# Mutating a minibinder against transcription factor E

The target is transcription factor E from Thermococcus kodakarensis: MAKRKNKELLEIAQEIGGEEAVEVVKALEKMKEATDEELAEATGIRVNTVRRILYMLNDEGLADFKRIRDPETGWYYYYWRLETKKLPEIIRSRKMAELKKLKEMLEEETSEIYYWCGTEGHPKLTFDEAMEYEFQCPICGKMLMQYDNTHIIEELKRRIEELEIELGLKKKPRKTSKKKKSRSE

The starting design is a helical minibinder of 71 residues: QPRTFSRRERRRLRRLRRIMARIAPREAGMSPAEFRRLFELIIRIAARDGLSFIQIYELFMQAVQWYKAQQ

Predicted complex (target, then binder):
Amino acid sequence: MAKRKNKELLEIAQEIGGEEAVEVVKALEKMKEATDEELAEATGIRVNTVRRILYMLNDEGLADFKRIRDPETGWYYYYWRLETKKLPEIIRSRKMAELKKLKEMLEEETSEIYYWCGTEGHPKLTFDEAMEYEFQCPICGKMLMQYDNTHIIEELKRRIEELEIELGLKKKPRKTSKKKKSRSE
Amino acid sequence: QPRTFSRRERRRLRRLRRIMARIAPREAGMSPAEFRRLFELIIRIAARDGLSFIQIYELFMQAVQWYKAQQ
């Protein structure tokens, strides 16, 4: 159980700052609480890169700091720690945002039948628009063919269902325990 | 039941036919006579089955690709 939450935390770190962010998170998890200089030393990563990563994690709610004043010098030191208590909430929020984005993409892909020349970056036209251009691409003059987005639609639907199940918005489909047998007797 | 095409539908169909008449030779080398026979067949199917103009075009393009593959 702890390993699954750790895996999700590391995945978010990878998205934020790549391998260096993953190493900073691993080091901070082991050290519990550390300054950016201590983390830089532990990871071998430049301190200003570590600092940038820590502030990106903070912006996501995955790290926080306390500020401690040295009574002799008056300087402040920032001690960082991971925010693991909020991790389930953060993961859920990110999945909800992804779900919303996927549903918008599905709506765009299913709203109309489109025609195109097959060249990326050239326009996709509705039937009436294609009629206006006599089924010729306005950029290259090639014939317009139906845009086949079947695989895209199927993938979007599959991923949407997965997220809905993970979020508790939809029940898992029950697996059939047995195939129906037919016997001639 | 076979459908009949309204005046507006016939006008739009004539425009679509002109477009198809350019596509068929360009994409498949189809002769004008071959295209006329194909178009007549498509319209009979469309009237029989109540096809939309989108479906008419799609059926035409399927036939063009088949014809191209036979060459």

The target site combines helical residues F127, D128 and M131 with loop residues I113, Y115, E134 to Q136, and M143 to Q146. It offers aromatic rings and methionines for nonpolar packing, alongside acidic side chains. All structures and binding effects described here are computed predictions, not measurements.

Each variant adds mutations to the incumbent, the best design so far. Mutated positions always belong to the binder.

## 1. I19→K, E27→F, E58→N

The first variant alters I19 and E27 in helix 1 and E58 in helix 3. Their partners are unknown, because the starting design cannot be placed reliably on the target. The variant scores below the start, which remains the incumbent. Its placement is also uncertain, so contacts cannot explain the difference.

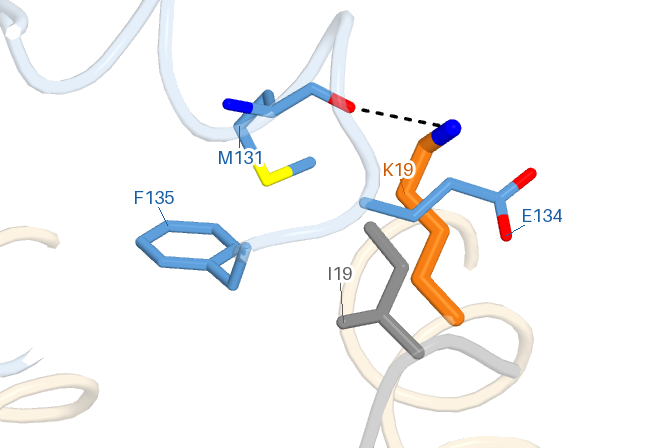
I19→K near target M131, E134 and F135, with the old side chain gray, the new one orange and target residues blue. Each close-up shows one of several predicted models, with close polar atoms joined by dashes; some don't hold up in repeat predictions, and the text doesn't count them.

## 2. R36→E, I54→Q, E58→Q

A charge is reversed in helix 2 and two glutamines enter helix 3, again at positions with no known partners. The predicted effect is slightly positive, and this variant becomes the incumbent.

A binding pose now emerges. Binder Q54 lies against target I113 and F127, Q58 grazes target Q146, and E36 has no lasting contact. Glutamine may suit position 54 because it can pack while keeping a polar tip available to water, although the three effects cannot be separated.

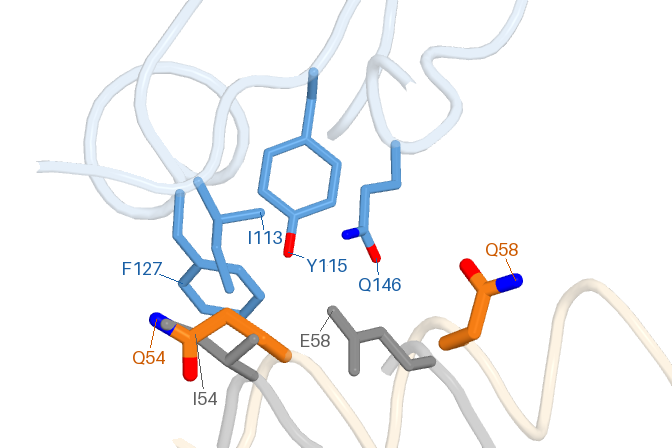
I54→Q and E58→Q with target I113, Y115, F127 and Q146.

## 3. R12→K, Y57→F, Q58→E

In the incumbent, R12 touches target F127 and forms a salt bridge with target D128. Binder Y57 rests against target Y115 and F135 and hydrogen-bonds to the target backbone at L144, while Q58 brushes target Q146. Together the mutations are predicted to be neutral, and they are not kept.

K12 preserves the salt bridge. F57 retains aromatic packing but loses the backbone bond, and E58 gains a hydrogen bond to target Y115. Gains and losses, here and elsewhere, may roughly cancel.

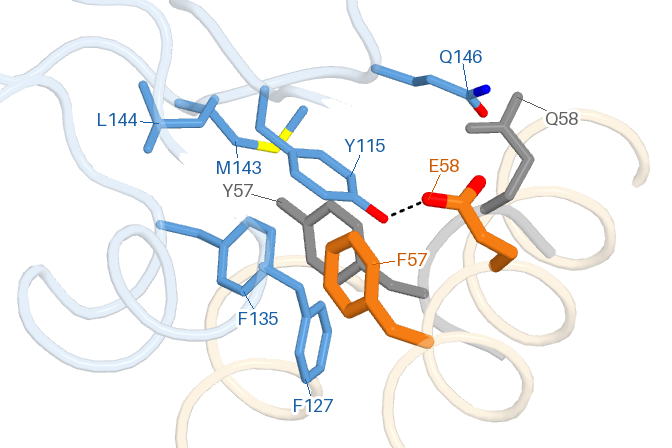
Y57→F and Q58→E among target Y115, F127, F135, L144 and Q146.

## 4. R15→K, F53→Y, Q54→F

Binder R15 lies along target M131 and hydrogen-bonds to its backbone. F53 meets target F127, and Q54 meets target I113 and F127. This variant is inferior by the score and is dropped. It has no dependable pose; lysine's shorter reach or crowding in helix 3 could be responsible.

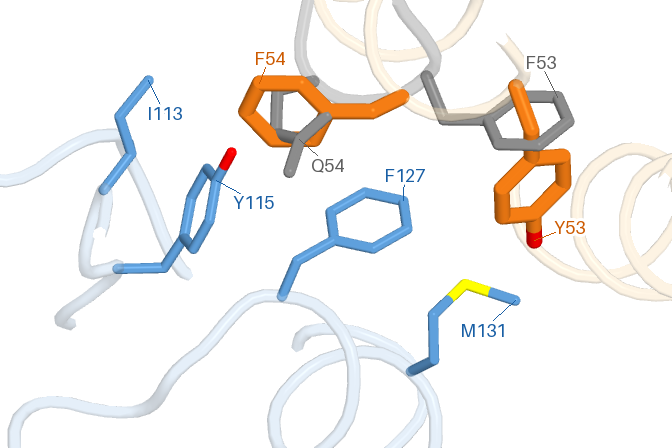
Q54→F and F53→Y beside target I113, Y115, F127 and M131.

## 5. P2→D, F53→L, A63→G

Of these residues, only F53 has a steady partner, target F127. P2 sits in a loop and A63 in helix 3. By the model, the variant is less likely to bind, so the incumbent stands. No reliable contacts remain to interpret, but glycine tends to destabilize helices and might loosen helix 3.

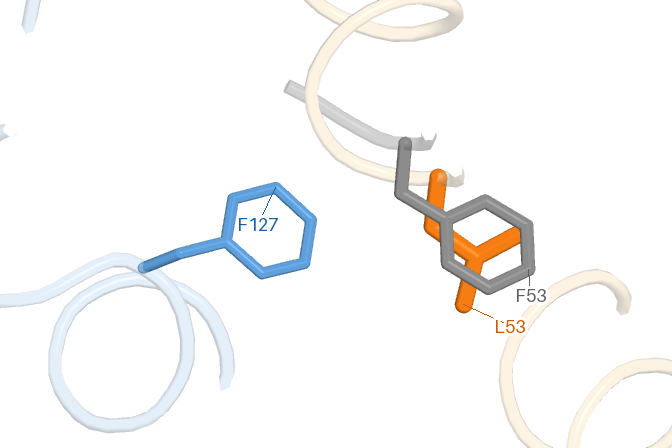
F53→L next to target F127.

## 6. R12→K, R18→E, F53→L

Binder R12 and F53 both touch target F127, and R12 also pairs with target D128. R18, in helix 1, has no regular partner. The variant scores above the incumbent and replaces it.

K12 keeps the salt bridge, L53 keeps the packing, and R15 trades its backbone hydrogen bond for a salt bridge with target E134. Leucine is evidently acceptable at 53, which points to P2→D or A63→G as the liability in variant 5.

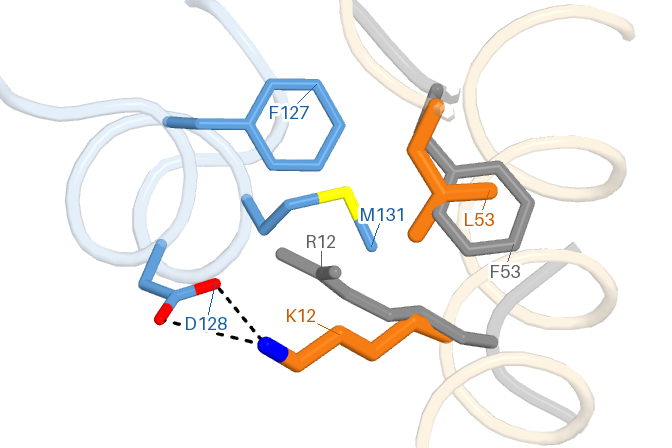
R12→K and F53→L with target F127, D128 and M131.

## 7. K12→R, E36→R, F39→A

K12, the partner of target D128, reverts to arginine, while two helix 2 residues without steady target contacts change. The score is essentially level, and variant 6 stays.

R12 holds the same salt bridge and regains target F127, while contacts elsewhere shift in both directions. Either positive side chain appears to serve at position 12.

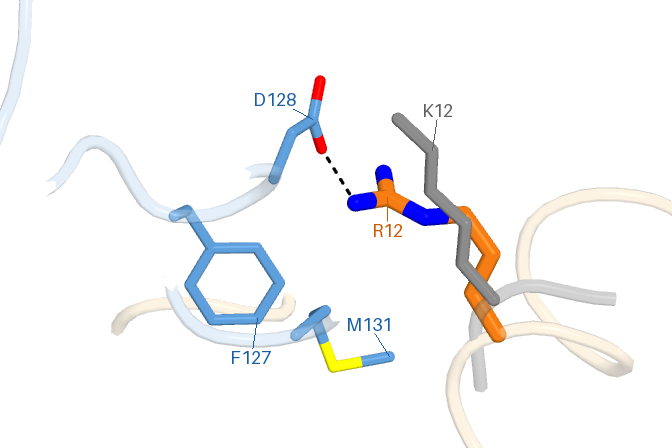
K12→R near target F127, D128 and M131.

## 8. I19→K, E27→A, Q58→E

Binder I19 nestles against target M131 and E134, E27 leans on target M143, and Q58 skims target Q146. The predicted effect is strongly negative, and the mutations are discarded.

The binder can no longer be placed with confidence. Since Q58→E is tolerated in variant 3, the likelier causes are a charge at the packed position 19 or lost packing at 27.

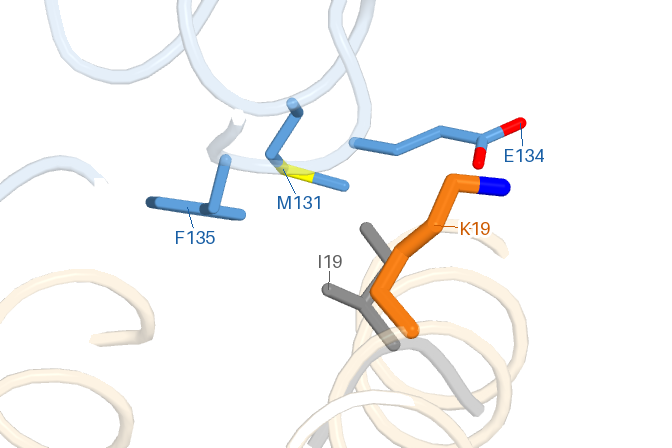
I19→K beside target M131, E134 and F135.

## 9. K12→Y, I19→D, Y57→M

These mutations replace the lysine paired with target D128, the isoleucine against target M131 and E134, and the tyrosine contacting target Y115, F135 and L144. The variant falls far below the incumbent in score and is rejected.

No trustworthy pose results. Each change is a plausible cause: Y12 has no positive charge, D19 could repel target E134, and M57 lacks both ring and hydroxyl.

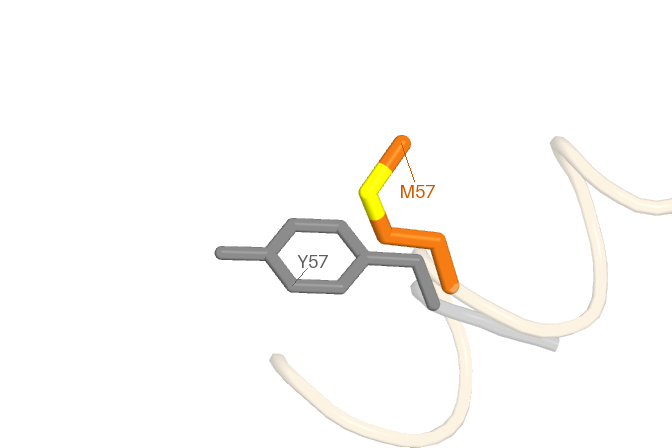
Y57→M, with the old binder laid onto the new pose and no target residue near enough to draw.

## 10. R22→K, R44→A, V64→L

R22 in helix 1 forms a salt bridge with target E134. Neither R44 in helix 2 nor V64 in helix 3 consistently reaches the target. The combination is predicted to be beneficial and is carried forward.

K22 maintains the bridge, and A44 and L64 gain no partners, so the contacts do not explain the improvement. An effect on the binder's own fold is possible, since leucine favors helices more than valine does.

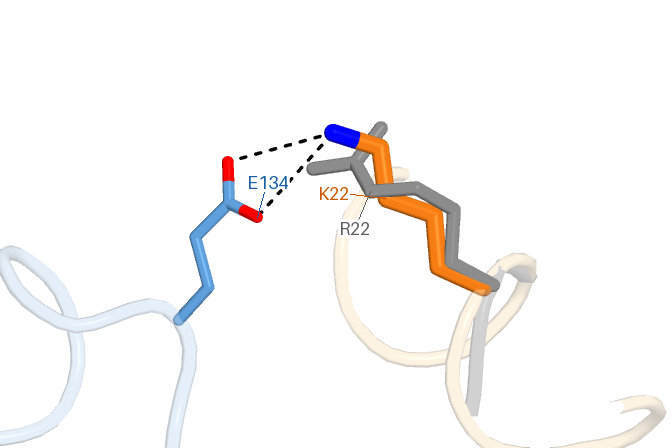
R22→K with target E134.

## 11. R15→W, I19→A, Y57→W

Binder R15 and I19 both rest on target M131, with I19 also touching target E134. Y57 engages target Y115, F135 and L144. This variant is much less likely to bind, by the model, and variant 10 remains the incumbent.

The pose becomes uncertain. Alanine may leave a gap at 19, and the bulky tryptophans may fit poorly.

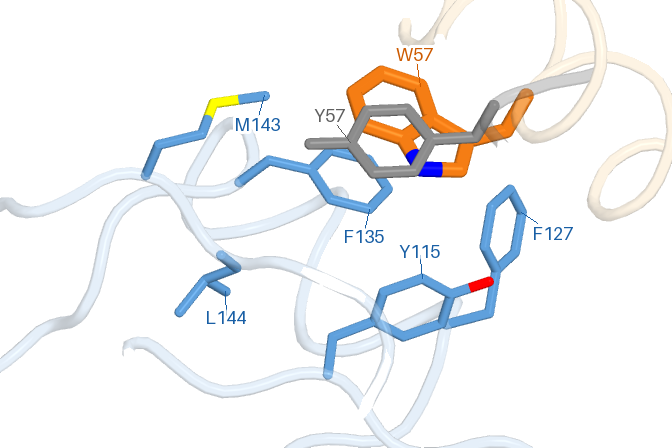
Y57→W among target Y115, F127, F135, M143 and L144.

## 12. F39→A, E40→R, L41→R

Three consecutive helix 2 residues change, none in steady contact with the target. The variant is slightly superior by the score and takes over as incumbent.

The new residues also lack partners, but binder I23 now meets target M143 and binder M61 meets target M145. The benefit is probably indirect, perhaps through a small adjustment of the helices.

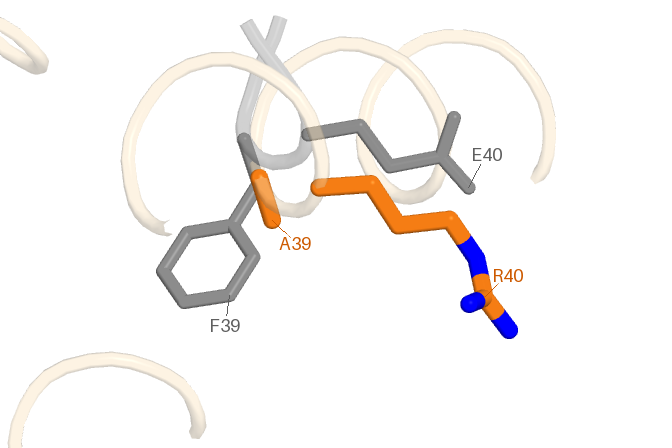
F39→A and E40→R, with no target residue close enough to show.

## 13. R15→Y, R26→N, Q54→R

R15 contacts target M131 and pairs with target E134, R26 just reaches target Q136 and M143, and Q54 sits against target I113 and F127. The mutations are predicted to be deleterious and are not adopted.

Y15 packs against target M131 and bonds to its backbone, but cannot form a salt bridge. N26 has no steady contact, while R54 keeps the glutamine's partners. Binder K12 also loses its salt bridge, and Y57 its backbone bond and contact with target Y115. These losses plausibly outweigh the new hydrogen bonding.

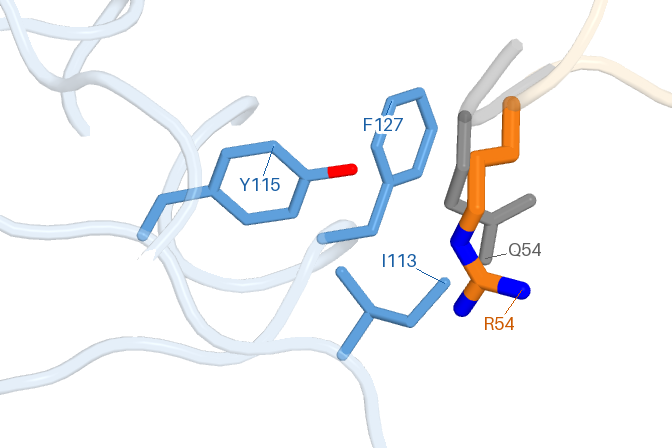
Q54→R near target I113, Y115 and F127.

## 14. K22→R, L53→F, Q54→P

K22 pairs with target E134, L53 touches target F127, and Q54 touches target I113 and F127. The variant scores about the same as the incumbent, which is retained.

Each replacement keeps its predecessor's partners. Proline often disrupts helices, but may be tolerated here because position 54 lies near the start of helix 3.

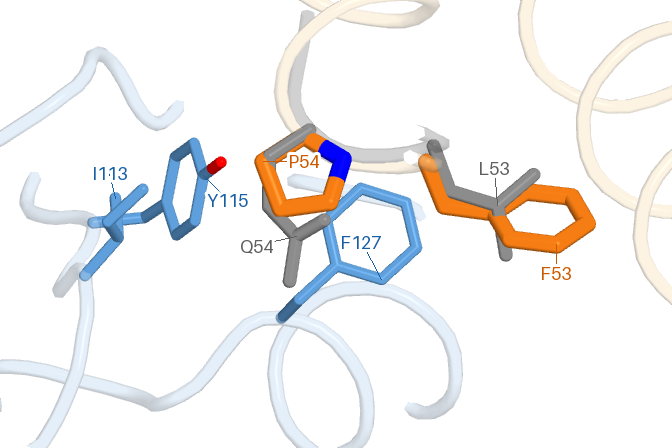
Q54→P and L53→F with target I113, Y115 and F127.

## 15. Q54→L, Y57→F, Q65→E

Q54 lies on target I113 and F127, and Q65 has only glancing contact with target M145. Y57 sits among target Y115, F127 and F135 while bonding to target L144. By the score, this variant is greatly inferior, and it is set aside.

L54 and F57 preserve local packing, but the backbone bond disappears, as do the K12 salt bridge and binder M61's contact with target M145. Y57→F is part of neutral variant 3, so the missing hydroxyl alone is a doubtful explanation. The other mutations may contribute, or E58 may have compensated there.

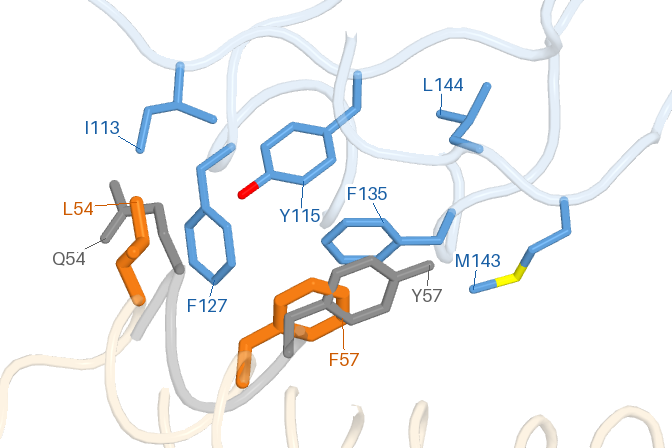
Y57→F and Q54→L among target I113, Y115, F127, F135 and L144.

## 16. L16→F, Y57→I, Q58→D

L16 in helix 1 touches target M131, Y57 contacts the target's aromatic rings and L144 backbone, and Q58 grazes target Q146. The predicted effect is slightly negative, leaving the incumbent in place.

I57 touches only target F127, whereas F16 spreads across target F127, M131 and F135. Added packing from helix 1 may partly offset what helix 3 loses.

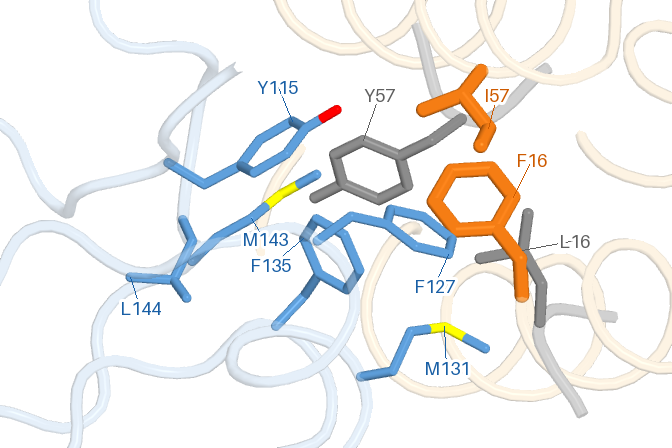
Y57→I and L16→F with target Y115, F127, M131, F135 and L144.

## The resulting design and what the target favors

The best design overall is variant 12, which also carries the mutations of variants 2, 6 and 10: QPRTFSRRERRKLRRLREIMAKIAPREAGMSPAEFERLARRIIAIAARDGLSLQQIYQLFMQALQWYKAQQ

It scores far above the start, although confidence in its predicted interface is only moderate.

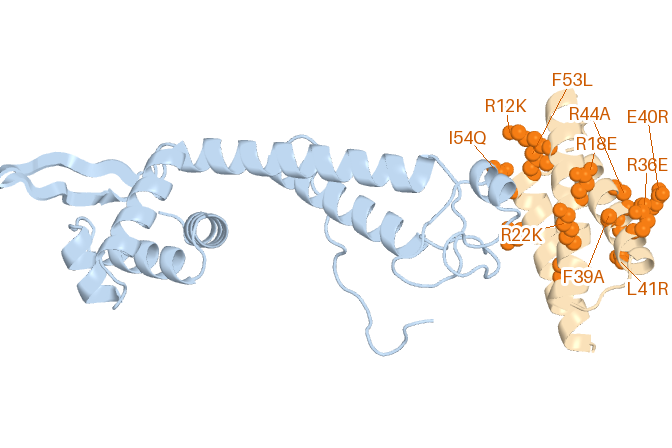
The whole final complex, with the target pale blue, the binder pale orange and side chains that differ from the start as orange spheres.

The predictions favor an interface built from binder helices 1 and 3, though each preference is inferred from mutations made in groups. In helix 1, they favor lysine or arginine at 12 facing target D128, with arginine at 15 and either basic residue at 22 facing target E134. Nonpolar L16 and I19 cover target M131, while I23 and E27 pack against target M143.

In helix 3, they favor leucine or phenylalanine at 53 and glutamine or proline at 54, both positions against target F127. Tyrosine at 57 combines aromatic packing with a hydrogen bond to the target backbone, and M61 meets target M143 and M145. Positions outside the interface may help indirectly.

The predictions argue most consistently against a charged or very small residue at 19. Aromatic residues at 15, large hydrophobic residues or arginine at 54, and methionine, isoleucine or tryptophan at 57 likewise appear only in lower-scoring designs.